# Changing a nanobody's interface with a DNA ligase family protein

The target is an ATP-dependent DNA ligase family profile domain-containing protein, possibly just one domain of it, and the binder is a 117-residue nanobody.

Target sequence: MGRRKPTGKSEFVLFDVYYEDGSRTSNRKVPSDVVGGLEGDEPARDFFEAQDREIAERSGRSRSPIQRIARSSTK

Starting nanobody: EVQLVESGGGLVQPGRSLTLSCAASGSTGSDYLDGWYRQAPGKQRELVAAIFSTATFYADSVKGRFTISRDNAKNSIYLQMNSLRPEDTALYYCARIDLLGASPRYWGQGTQVTVSS

Every structure here is predicted, and every effect reflects how the prediction rates the interface, so nothing is measured. Residues are numbered sequentially along each chain, not by an antibody scheme.

The starting design sits over a hydrophobic patch formed by target Phe12, Pro31, Val34, Pro43 and Phe47. CDR2 lays Phe52 and Phe57 against its helical side, while Ile97 and Leu99 of CDR3 cover the strand residues Phe12 and Pro31. Leu33 of CDR1 touches both sides.

Polar contacts ring the patch. Binder Asp31, Lys63 and Arg105 form salt bridges, and binder Tyr37, Ser53 and Thr54 form hydrogen bonds. Each round changes the parent sequence, meaning the best design so far, beginning with this one.

## Round 1: F52H

F52H comes out far behind in the prediction. In the parent sequence, CDR2 Phe52 rests against Phe47, Ala50 and Gln51 on a target helix, but the histidine variant cannot be placed reliably. Its smaller, more polar ring is probably a poor partner for that largely nonpolar surface, and Phe52 stays.

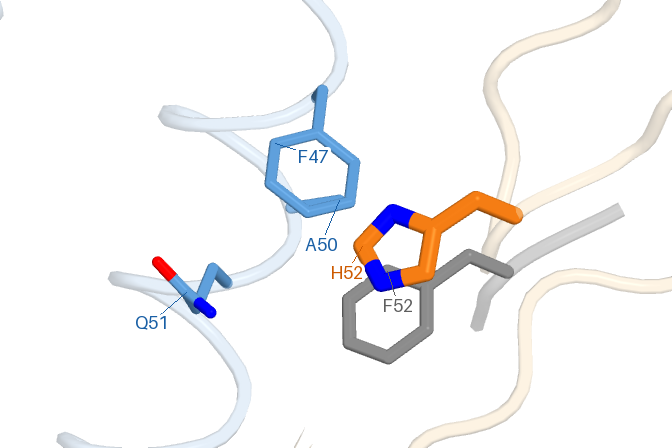
F52H beside target Phe47, Ala50 and Gln51, with the old side chain in gray, the new one in orange and target residues in blue. Each close-up shows one of several predicted models, with close polar atoms joined by dashes; the discussion ignores those that don't recur across predictions.

## Round 2: A102S

With A102S, the prediction is about level with the parent sequence. Neither alanine nor serine makes a lasting contact from this CDR3 position, so the added hydroxyl appears to have nothing to engage. The change is not carried forward.

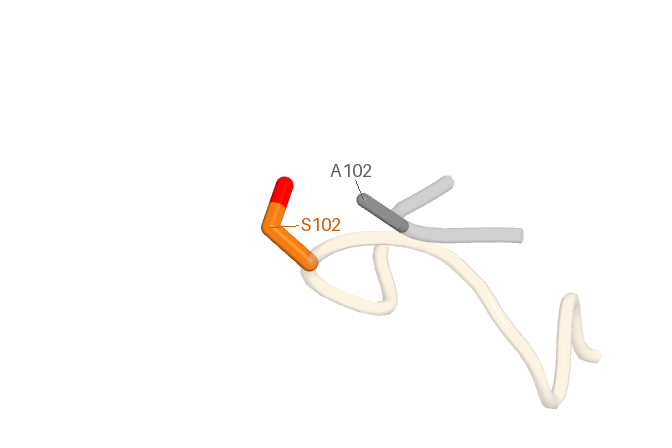
A102S, with the old binder laid onto the new pose and no target residue near enough to draw.

## Round 3: A50K

A50K falls behind the parent sequence. The binder's Ala50, in CDR2, only grazes target Val34, and with lysine there the pose becomes uncertain. A long, charged side chain may be hard to accommodate beside that hydrophobic residue, so even a position with little contact can be constrained. Alanine is kept.

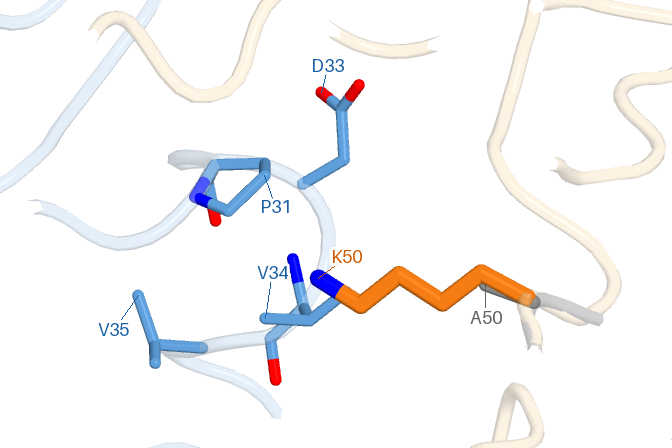
A50K laid onto the earlier design's pose, near target Pro31, Asp33, Val34 and Val35.

## Round 4: F52V

The prediction puts F52V far behind. No dependable pose replaces the one in which binder Phe52 meets target Phe47, Ala50 and Gln51. Valine is nonpolar but short and branched, which suggests that the site needs the reach and flat face of a ring as well as hydrophobicity. The parent sequence stands.

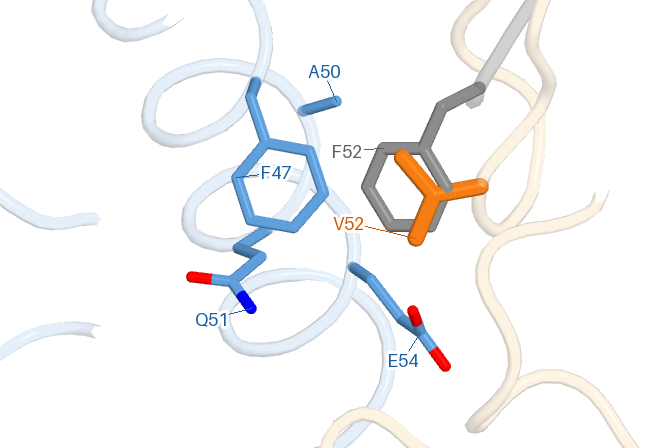
F52V with target Phe47, Ala50, Gln51 and Glu54.

## Round 5: F52H/L99F

Together, F52H/L99F come out far behind and are dropped. Binder Leu99 normally lies against target Phe12, Pro31 and Phe47, sharing the last of these with binder Phe52. The double variant has no trustworthy placement. Since F52H alone already trails badly, this shows only that a larger aromatic residue at 99 does not rescue it.

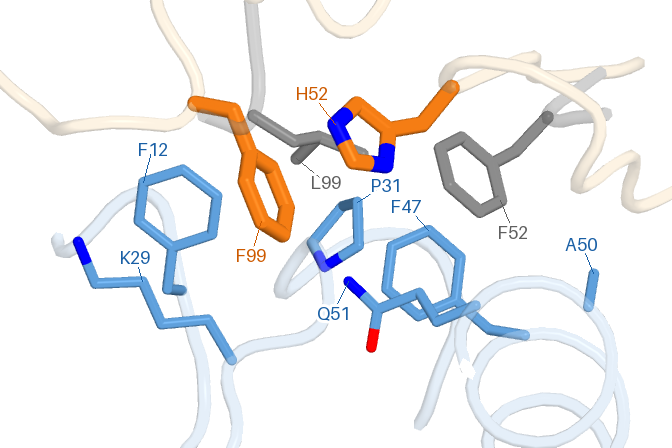
F52H/L99F among target Phe12, Lys29, Pro31, Phe47, Ala50 and Gln51.

## Round 6: I97V/L99G

I97V/L99G trails the parent sequence by a wide margin. Both changes shrink CDR3 side chains that cover target Phe12 and Pro31, and Leu99 also reaches target Phe47. The prediction no longer settles on a pose. Lost hydrophobic cover and a more flexible loop are plausible causes, though the two changes cannot be separated. Neither is kept.

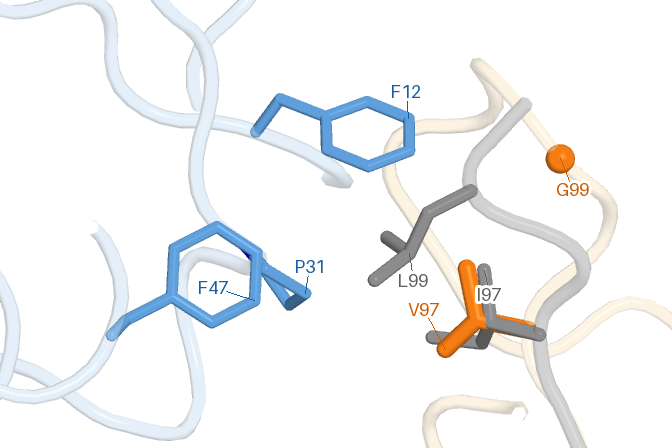
I97V/L99G laid onto the earlier design's pose, with target Phe12, Pro31 and Phe47.

## Round 7: F57G

F57G lands far behind in the prediction. The CDR2 ring of Phe57 spans target Val34, Pro43 and Phe47, and without it the nanobody's position is unresolved. Glycine probably leaves a gap over the hydrophobic patch and may loosen the backbone too. Phe57 remains.

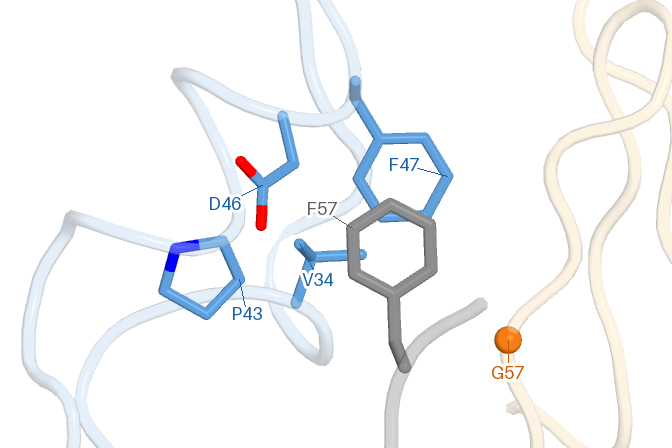
F57G facing target Val34, Pro43, Asp46 and Phe47.

## Round 8: F52W/S53Y

The pair F52W/S53Y also comes out far behind. In the parent sequence, Phe52 lies on the target helix while its neighbour Ser53 touches and hydrogen bonds to target Glu54. Enlarging both leaves no credible pose, perhaps because CDR2 becomes too crowded to sit against the helix. Either change could be responsible, and both are discarded.

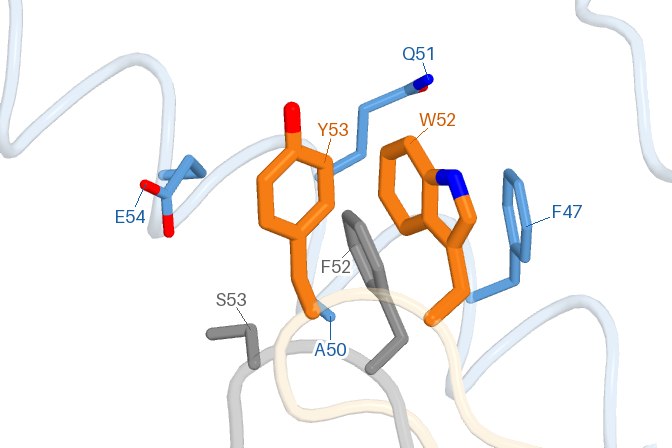
F52W/S53Y beside target Phe47, Ala50, Gln51 and Glu54.

## Round 9: D31S/A55S

D31S/A55S puts the design far behind. Asp31 in CDR1 forms a salt bridge with target Arg58 but also sits near the like charge of target Glu54. Ala55 in CDR2 just brushes target Asp46 and Ala50. The variant's pose is too uncertain to show whether the cost lies in losing the salt bridge, adding a hydroxyl at 55, or both. The starting design is still the parent sequence.

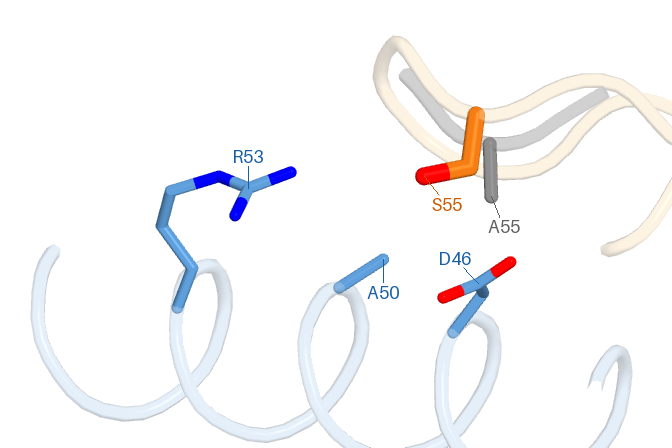
The A55S change near target Asp46, Ala50 and Arg53.

## Round 10: I97L

I97L comes out ahead in the prediction. Leucine in CDR3 contacts target Phe12 and Pro31, just as isoleucine does. Elsewhere, binder Leu33 loses touch with target Phe47, and binder Arg105 loses its salt bridge to target Glu11.

These contacts do not explain the gain. Moving the branch one carbon further from the backbone may simply fit this surface better. Leu97 enters the parent sequence.

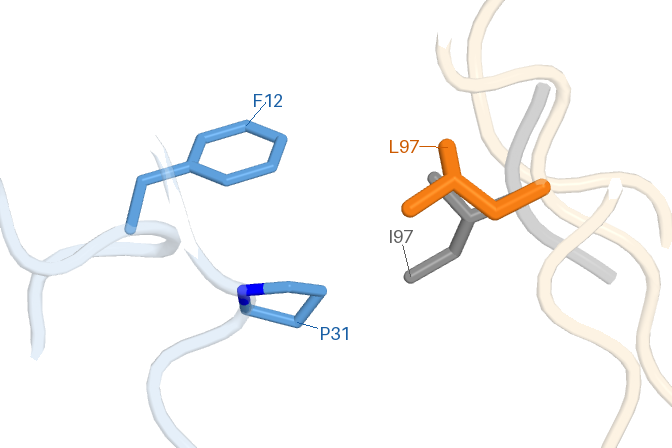
I97L against target Phe12 and Pro31.

## Round 11: F52T/T54E

Against the new parent sequence, F52T/T54E falls far behind. Threonine removes the CDR2 ring that covers target Phe47, Ala50 and Gln51. Binder Thr54 now only skims target Arg53, and although glutamate could in principle pair with that arginine, no reliable pose emerges. The result resembles the earlier losses of Phe52, leaving the effect of T54E unknown. Neither change is retained.

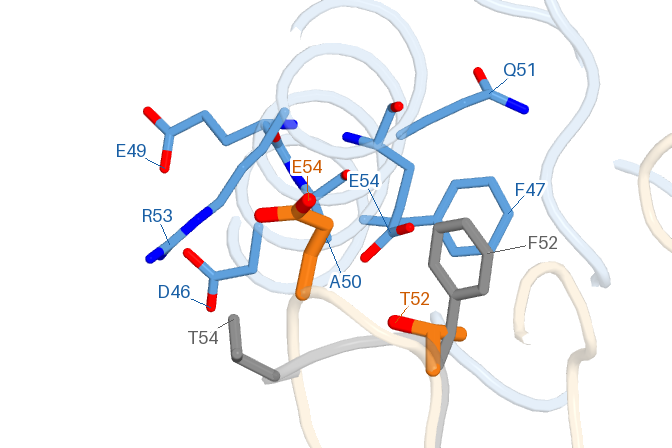
F52T/T54E laid onto the earlier design's pose, with target residues including Phe47, Ala50, Gln51 and Arg53.

## Round 12: D31S/L33M

D31S/L33M moves ahead of the parent sequence. In CDR1, Ser31 gives up the salt bridge to target Arg58 and makes only glancing contact with it and target Glu54. Met33 keeps leucine's contact with target Pro31 and adds target Val34.

The longer, flexible methionine may follow the hydrophobic surface more closely, and a neutral residue may be easier to place near Glu54, but neither effect is isolated. Evidently the salt bridge is dispensable in this setting. Both changes join I97L in the parent sequence.

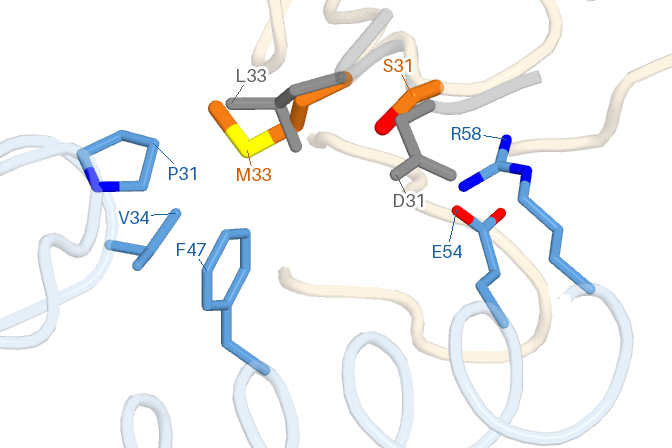
D31S/L33M with target Pro31, Val34, Phe47, Glu54 and Arg58.

## Round 13: F52R

F52R comes out far behind in the prediction. Binder Phe52 now contacts target Glu54 as well as Phe47, Ala50 and Gln51. Despite that nearby acid, the arginine variant finds no convincing placement. A flexible, charged chain seems unable to stand in for the ring's broad nonpolar contact, and the change is dropped.

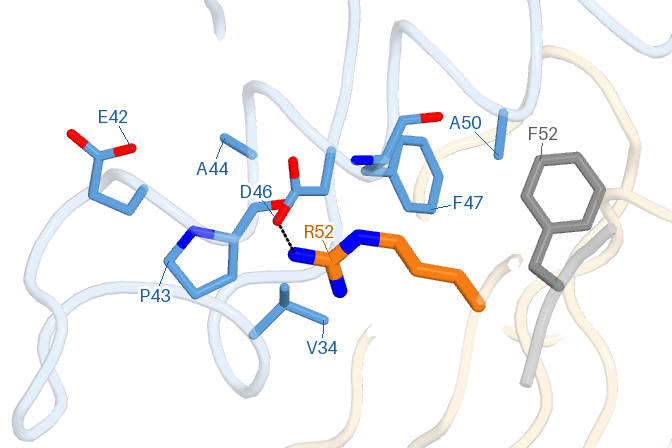
F52R with target residues including Val34, Glu42, Pro43, Asp46 and Phe47.

## Round 14: S31T/R105K

The prediction places S31T/R105K behind the parent sequence. Binder Thr31 presses more closely on target Glu54 than serine does, and Lys105 in CDR3 preserves arginine's salt bridge to target Asp33. The contacts offer no clear reason for the loss. The extra methyl group may be awkward, or lysine may grip the carboxylate less well than arginine's forked tip. Ser31 and Arg105 stay.

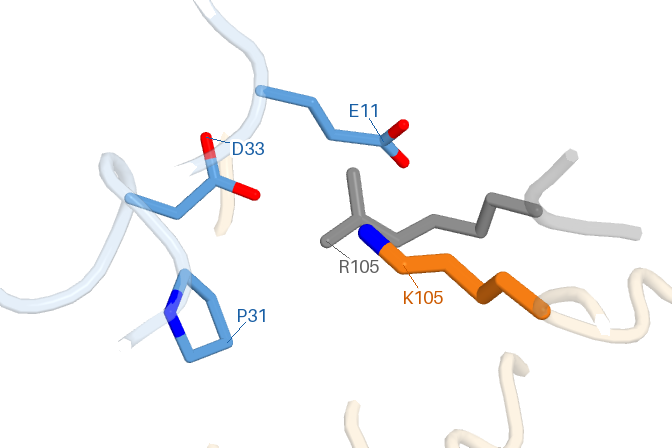
The R105K change near target Glu11, Pro31 and Asp33.

## Round 15: F52Y/S103W

F52Y/S103W comes out ahead. Binder Tyr52 retains the ring's contacts with target Phe47, Ala50, Gln51 and Glu54, and adds a hydrogen bond to Glu54. In CDR3, where Ser103 has no consistent partner, Trp103 lies across target Lys29, Val30, Pro31 and Phe47.

The surroundings adjust too. Binder Ser31 gains a hydrogen bond to target Glu54, and binder Met33 reaches target Phe47. Binder Ser53 and Leu97 lose their packing against target Glu54 and Phe12, respectively.

Unlike the other replacements at 52, tyrosine preserves phenylalanine's ring size and shape, which may be why it is accepted. Tryptophan supplies a broad new surface, so the gain could come from either change or both. Both pass into the parent sequence.

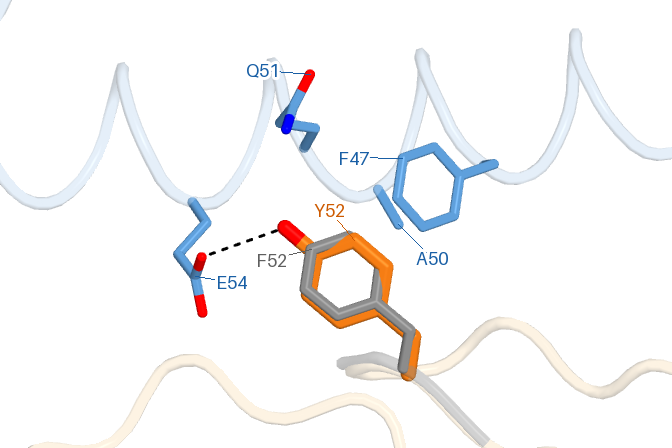
The F52Y change beside target Phe47, Ala50, Gln51 and Glu54.

## Round 16: F57H/L97F

With F57H/L97F, the design drops far behind. In the parent sequence, Phe57 covers target Val34, Pro43, Asp46 and Phe47, while Leu97 rests on target Pro31. The variant cannot be positioned with confidence. Histidine may be too polar at 57, consistent with the need for hydrophobic cover suggested by F57G, and phenylalanine may be too bulky at 97. Their separate effects are unknown, and neither is adopted.

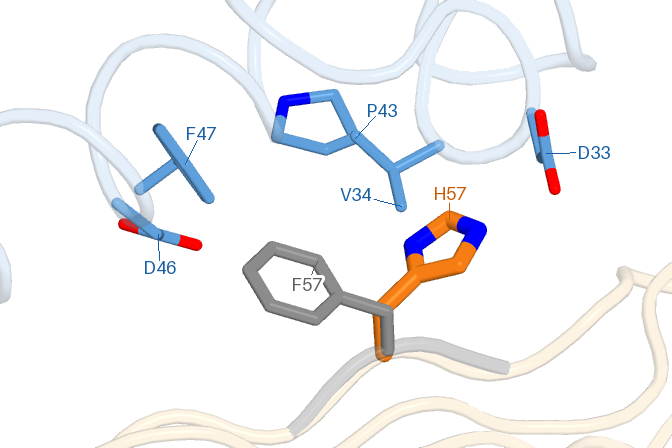
The F57H change laid onto the earlier design's pose, with target Asp33, Val34, Pro43, Asp46 and Phe47.

## The resulting design

The best design is the one from round 15, carrying D31S/L33M/F52Y/I97L/S103W. It comes out far ahead of the start in the prediction, and its interface is modelled with moderate confidence.

Final nanobody: EVQLVESGGGLVQPGRSLTLSCAASGSTGSSYMDGWYRQAPGKQRELVAAIYSTATFYADSVKGRFTISRDNAKNSIYLQMNSLRPEDTALYYCARLDLLGAWPRYWGQGTQVTVSS

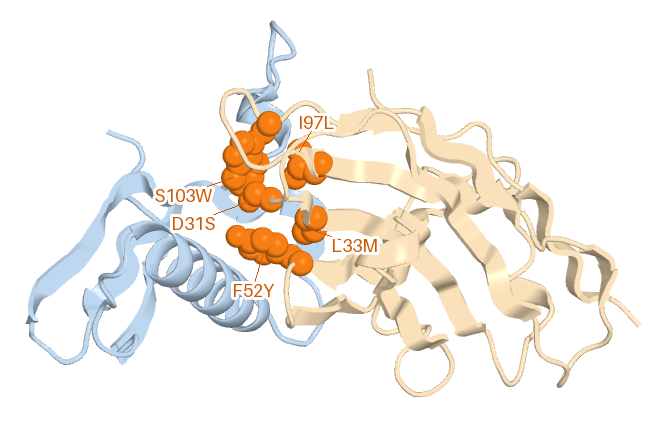
The whole final complex, with the target in pale blue, the binder in pale orange and side chains that differ from the start as orange spheres.

## What this target wants from a binder

The predictions favor aromatic cover around target Phe47. Binder position 52 does best with phenylalanine or tyrosine against the helix, and position 57 with phenylalanine over target Val34 and Pro43. Tryptophan at 103 extends the cover onto the strand at target Lys29 to Pro31, although its benefit is seen only together with Tyr52. Medium-sized nonpolar side chains fill in around these rings: Met33, Leu99 and Leu97, where leucine is preferred to isoleucine.

At the rim, the favored design offers hydrogen bond donors and positive charges to the target's acids. Binder Ser31 and Tyr52 meet target Glu54, binder Tyr37 and Arg105 meet target Asp33, and binder Lys63 meets target Glu39. The framework contacts from Tyr37 and Lys63 are never varied, so their importance is untested.

The predictions argue against small or charged residues or histidine at binder position 52, removing the ring at 57, and lysine at 50. They also disfavor enlarging 52 and 53 together or shrinking 97 and 99 together. The changes they favor keep the hydrophobic centre intact while refining its shape and adding contacts at its edge.